# Substitutions in a minibinder against a Rhodococcus short chain dehydrogenase

The target is a short chain dehydrogenase from Rhodococcus kyotonensis, possibly a single domain of it, and the starting design is a 71-residue helical minibinder. All structures and binding effects here are computed, not measured.

Target: MNSTVFVVDDHLGVGLEIAHELVRVGVQRIGFVSRDAGAGDAAATEIFRSASGVWALSASGDPDSPAEARRMVAELSASLGEPDVLVEVSDAPTAVRAELLQAMRSIGQGIVVDVGSNDEHGSSSGGVAMYSVNGAADAAKVVVARLRS

Starting design: SKEELKDEFVERIKKSPKEELRKFLEEIKEEYGGVLTDEQIDEWVEFAGKMIIRHFATRVADYIVEGIEEQ

The binder meets the target through helix 3, helix 4 and the loop between them. On helix 3, W44 and F47 rest on the target's F48 and W55, respectively. The loop residues M51 and I52 lie against target W55, A78 and S79. Helix 4 runs from H55, beside target L57, E75 and S79, past R59, which pairs with target D41, to Y63 and E70 at target R49.

## Design 1: H55Q/D62N

H55Q/D62N scores far below the starting design. On helix 4, H55 packs against target L57, E75 and S79 and hydrogen-bonds to S79, while D62 sits near the like charge of target D41. Two neutral amides could in principle keep the bond and ease the repulsion, but the model cannot place this variant reliably.

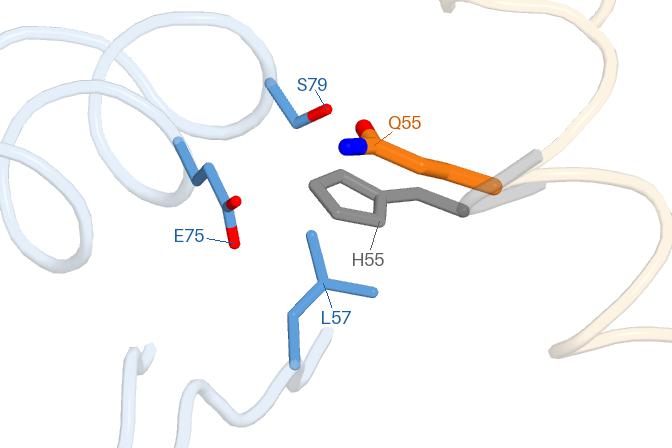
H55Q overlaid on the earlier pose near target L57, E75 and S79, with the old side chain gray, the new one orange and target residues blue. Only one of the repeated predictions is pictured each time, with dashes for its possible hydrogen bonds; the description keeps to bonds found in a majority of the models.

## Design 2: Q40K/H55Q

Predicted affinity is much lower with Q40K/H55Q. Q40, on helix 3, has no lasting target contact, and H55 again gives up its ring. The complex is too uncertain to read. The shared H55Q is a possible cause, though neither design tests it alone.

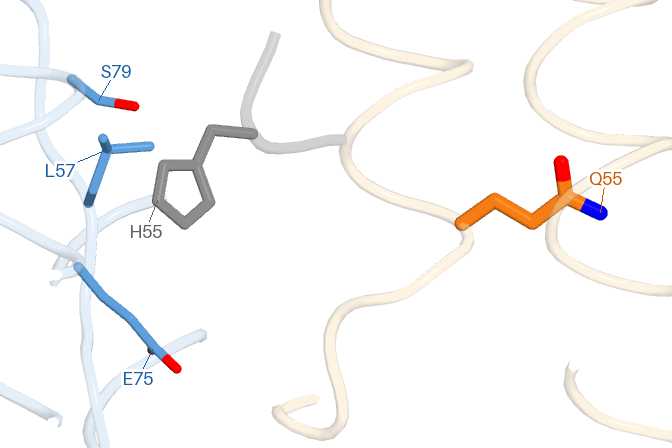
H55Q superimposed on the earlier pose beside target L57, E75 and S79.

## Design 3: Y63E/E70D

Y63E/E70D is predicted to weaken binding greatly. Binder Y63 lies on target F48 and R49, and E70 forms a salt bridge with R49. No clear binding mode emerges, plausibly because glutamate cannot replace the aromatic surface and aspartate has a shorter reach. The starting design remains the running best.

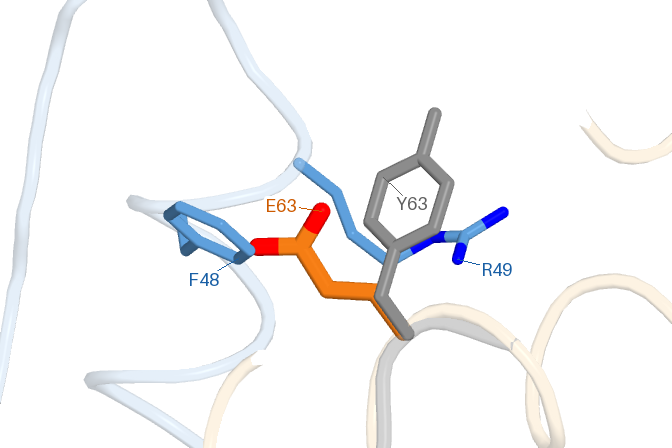
Y63E laid onto the earlier pose at target F48 and R49.

## Design 4: T58K/R59L

T58K/R59L outperforms the starting design in silico. On helix 4, R59 had paired with target D41, hydrogen-bonded to T45 and packed on F48, W55 and L57. L59 keeps only the F48 and W55 packing, while K58 takes over the D41 salt bridge from a position that had no steady contact. Binder M51 also reaches target L57, and the like-charge contact between binder D62 and D41 disappears.

The pair appears to divide arginine's work, with a charge facing the acid and a hydrocarbon facing the aromatics. Both substitutions are carried forward.

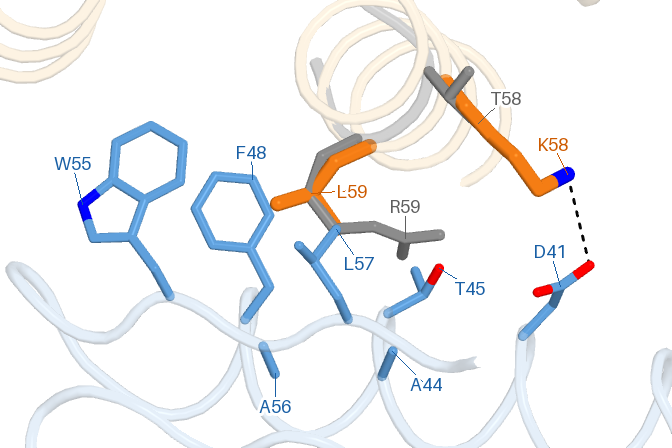
T58K and R59L among target D41, T45, F48, W55 and L57.

## Design 5: W44F

W44F is predicted to bind far worse than the running best. W44 spans target F48 and W55 from helix 3. Phenylalanine is smaller but still aromatic, and without a dependable pose the size of the drop is unexplained.

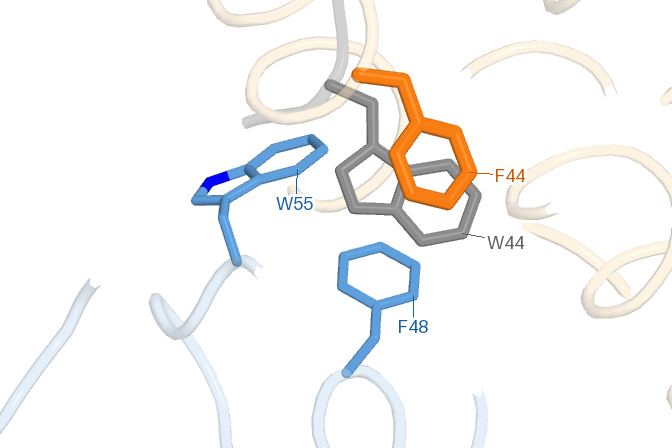
W44F next to target F48 and W55.

## Design 6: H55Q/G67P

H55Q/G67P scores well below the running best and yields no trustworthy complex. H55 still sits against target L57, E75 and S79 in the parent, while G67 only grazes R49. Proline lacks a backbone NH and may distort helix 4, but its effect is not separated from that of H55Q.

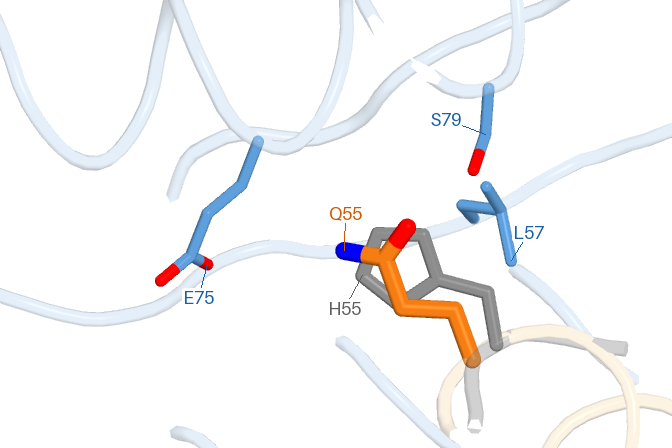
H55Q placed on the earlier pose near target L57, E75 and S79.

## Design 7: H55Q/D62N

On the K58/L59 background, H55Q/D62N is predicted to strengthen binding. Q55 retains histidine's packing on target L57 and its hydrogen bond to S79, and adds a bond to the E75 backbone. D62 had only brushed target T45, whereas N62 packs against it and forms a hydrogen bond. Binder I52 gains target E75, and L59 replaces M51 against L57.

The amides seem to suit these polar edges of the site. The same pair scored far lower in design 1, so its value evidently depends on T58K/R59L. This becomes the running best.

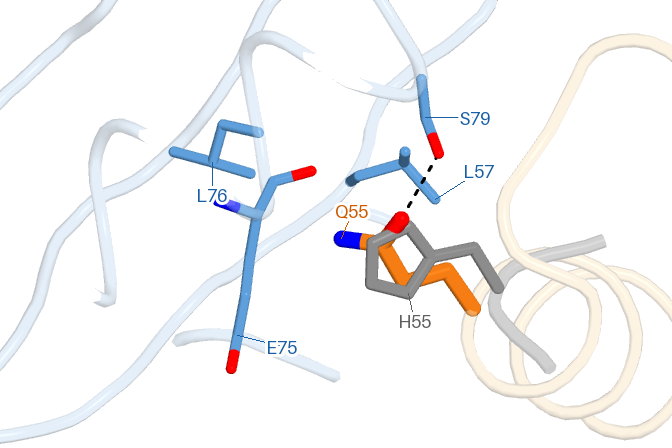
H55Q with target L57, E75, L76 and S79.

## Design 8: E66Y/G67E

E66Y/G67E leaves predicted affinity about the same. Y66 packs on target R49 as E66 did, and E67 makes a new salt bridge to it. However, binder E70 loses its own bridge, Y63 loses its backbone bond to R49, and N62 loses its bond to T45. The gains and losses appear to cancel, and the running best is unchanged.

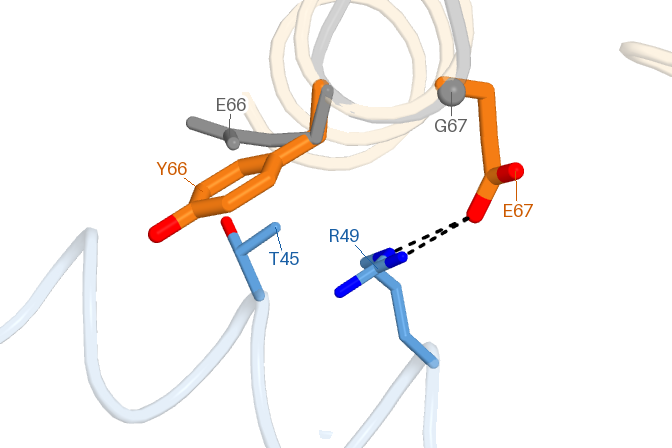
E66Y and G67E beside target T45 and R49.

## Design 9: K58I/N62A

K58I/N62A underperforms by a wide margin in silico. Isoleucine cannot form K58's salt bridge to target D41, and alanine cannot form N62's hydrogen bond to T45. The model finds no settled placement, which suggests that this part of the target prefers polar partners.

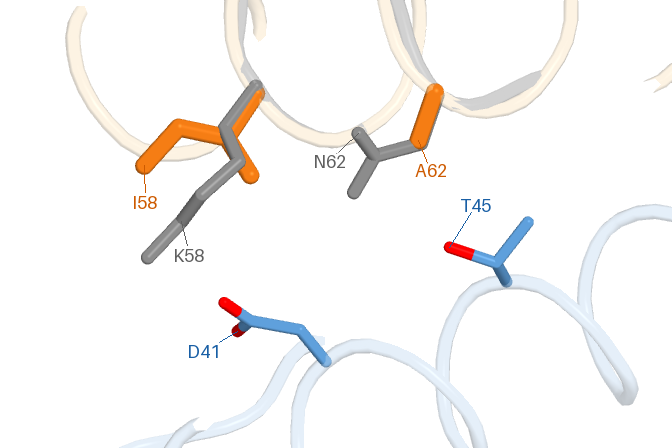
K58I and N62A overlaid on the earlier pose at target D41 and T45.

## Design 10: F56Y/Y63H

With F56Y/Y63H, predicted affinity is far lower. Binder F56 rests on target W55, and Y63 on F48 and R49. Both replacements are aromatic but more polar, which may suit this hydrophobic patch poorly. The pose is too doubtful to show which matters.

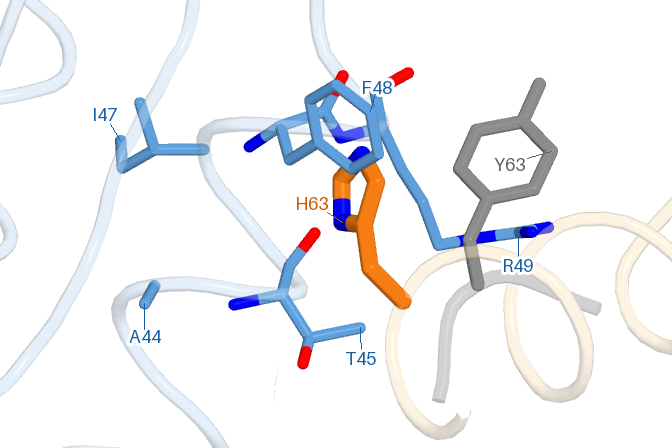
Y63H set on the earlier pose near target T45, F48 and R49.

## Design 11: E43I/G67Q

E43I/G67Q is predicted to bind much worse. On helix 3, E43 packs on target W55 and hydrogen-bonds to it, a bond that isoleucine's side chain cannot make. G67 has little contact with R49 to lose. The lost bond may contribute, but no reliable complex is available to check.

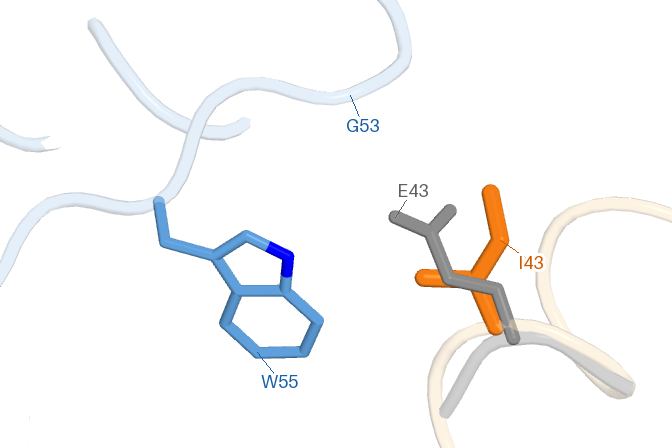
E43I superimposed on the earlier pose by target G53 and W55.

## Design 12: L59A

L59A scores far above the running best. L59 had touched target F48, W55 and L57, while A59 touches only F48. Around it, binder Q55 now packs on target E75, V60 on W55 and E66 on T45. E43's packing on W55 is lost, as are the bonds from Q55 to the E75 backbone and from N62 to T45.

This single substitution isolates the gain. A small, helix-friendly side chain may let helix 4 settle more closely and bring its neighbours into contact. L59A is carried forward.

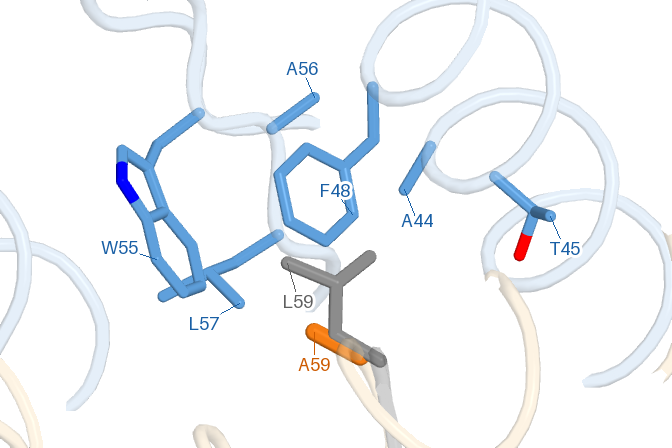
L59A facing target F48, W55 and L57.

## Design 13: R54V/E66I

R54V/E66I is predicted to weaken binding sharply, and its placement is uncertain. In the running best, R54 forms a salt bridge with target E75, and E66 lies against T45 and R49. Removing that bridge and putting two β-branched residues into helix 4 could both be costly.

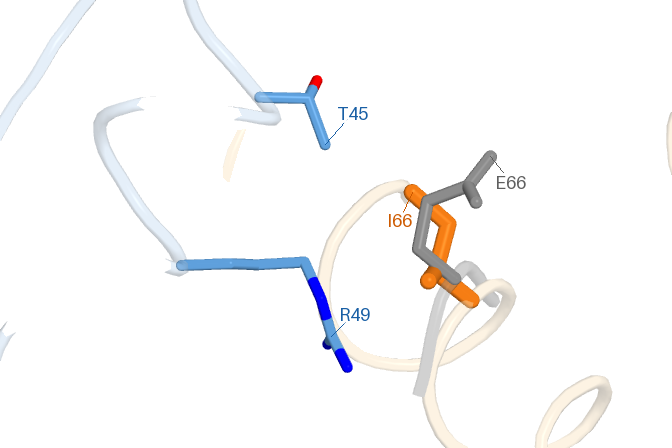
E66I near target T45 and R49.

## Design 14: A59P/E66T

A59P/E66T falls far below the running best in silico. Proline replaces the alanine against target F48 and probably disturbs helix 4, while threonine shortens the side chain that reaches T45 and R49. The model settles on no clear arrangement.

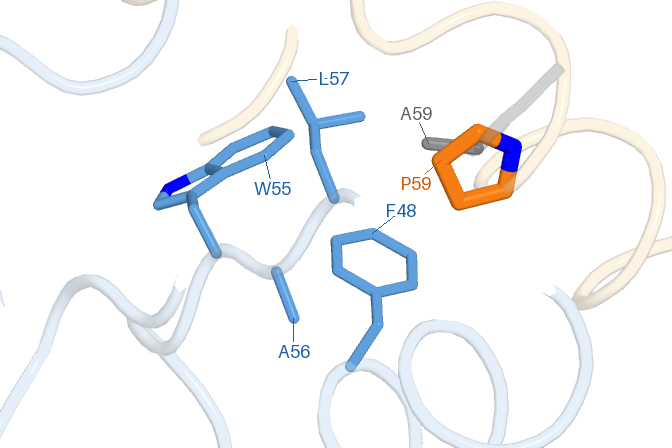
A59P beside target F48, W55 and L57.

## Design 15: I52S/F56L

Predicted affinity drops steeply with I52S/F56L. In the loop, S52 keeps the backbone hydrogen bond to target S79 but loses isoleucine's packing on E75 and A78. L56 still touches target W55, as F56 did. Although binder M51 regains L57, R54 loses its bridge to E75 and V60 leaves W55. The smaller side chains seem to loosen the fit, even with the backbone bond intact.

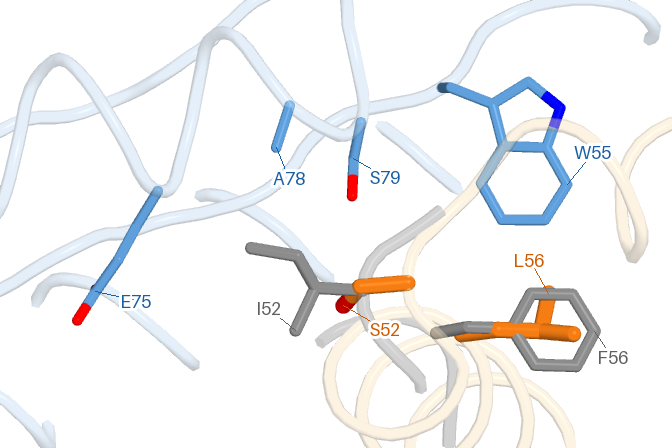
I52S and F56L with target W55, E75, A78 and S79.

## Design 16: W44F/M51L

W44F/M51L scores far below the running best, with no convincing pose. W44 covers target F48 and W55, and the loop's M51 lies between W55 and S79. Branched leucine may fit there less well than flexible methionine, but W44F could also account for the drop.

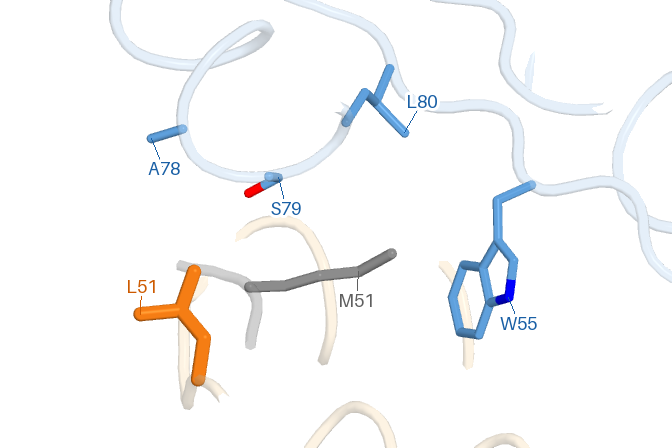
M51L overlaid on the earlier pose near target W55, A78, S79 and L80.

## Design 17: W44F

W44F alone is predicted to bind far worse on the A59 background. As in design 5, shrinking the ring against target F48 and W55 leaves the binder without a reliable placement. The drop in design 16 therefore says little about M51L.

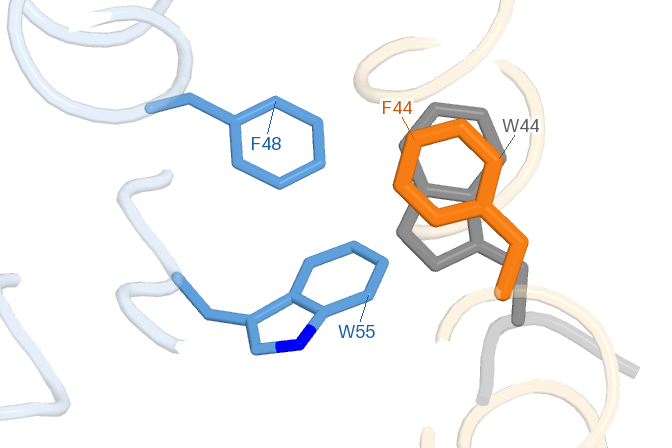
W44F against target F48 and W55.

## Design 18: A59Y/Y63E

A59Y/Y63E greatly underperforms the running best in silico. It puts a bulky ring where alanine meets target F48 and removes the ring that lies on F48 and R49. Crowding and lost packing are both plausible, though the pose is too uncertain to confirm either.

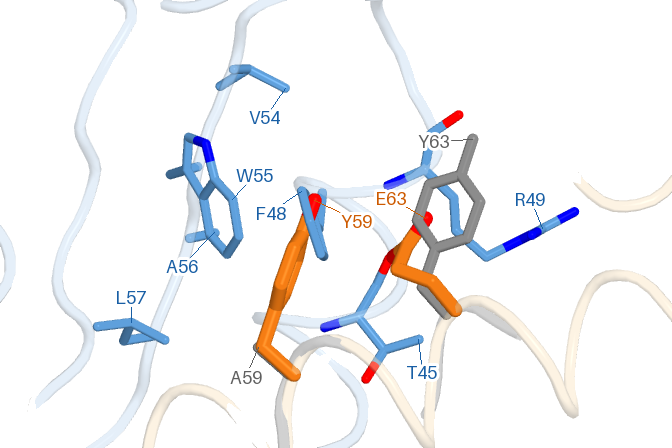
A59Y and Y63E laid onto the earlier pose near target T45, F48, R49 and W55.

## Design 19: S16A/W44F

S16A/W44F is predicted to strengthen binding. F44 packs on target F48 and W55 just as W44 did, and loop position 16 makes no steady target contact as either serine or alanine. Comparison with design 17 shows that S16A makes the difference when F44 is present, but the contacts do not explain why. An effect on the binder's own fold is possible. Both substitutions are kept.

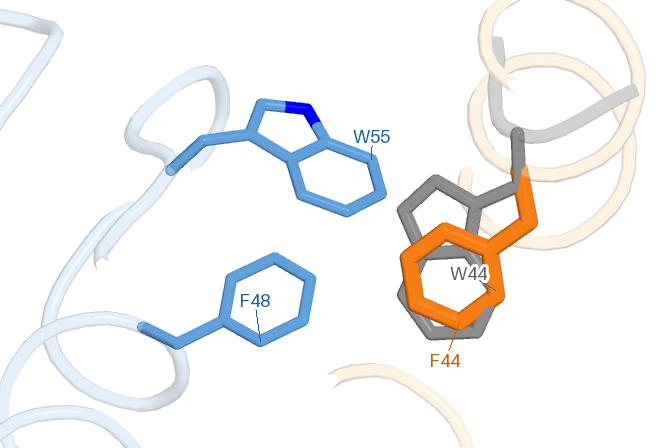
W44F at target F48 and W55.

## The overall best design

Design 19 is the overall best. It carries S16A/W44F/H55Q/T58K/R59A/D62N, has a confidently modelled interface and is predicted to bind far better than the start.

Final design: SKEELKDEFVERIKKAPKEELRKFLEEIKEEYGGVLTDEQIDEFVEFAGKMIIRQFAKAVANYIVEGIEEQ

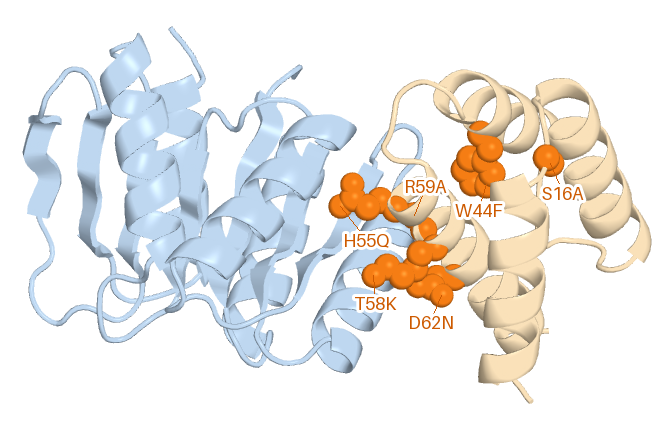
The final complex, with the target pale blue, the binder pale orange and side chains that differ from the start as orange spheres.

## What this target wants from a binder

The predictions favor hydrophobic cover over target F48 and W55, supplied by binder F44, F47, M51, F56, V60 and Y63. Position 59, in the middle of that cover, does best as alanine. In the loop, I52 offers a bulky side chain to target E75 and A78 and a backbone bond to S79.

Around this core, the favored designs use complementary charges: binder K58 for target D41, R54 for E75 and E70 for R49. Neutral amides suit binder positions 55 and 62, facing target S79 and T45, once 58 and 59 are changed. Binder E43 hydrogen-bonds to target W55, and E66 lies along T45 and R49.

The predictions disfavor proline in helix 4, a large ring at 59, replacing Y63, shrinking I52 and F56, and trading the polar contacts for hydrophobic side chains, although all of these were tested in pairs. They also favor judging a substitution in its context: F44 scores well only alongside A16, and Q55/N62 only after T58K/R59L.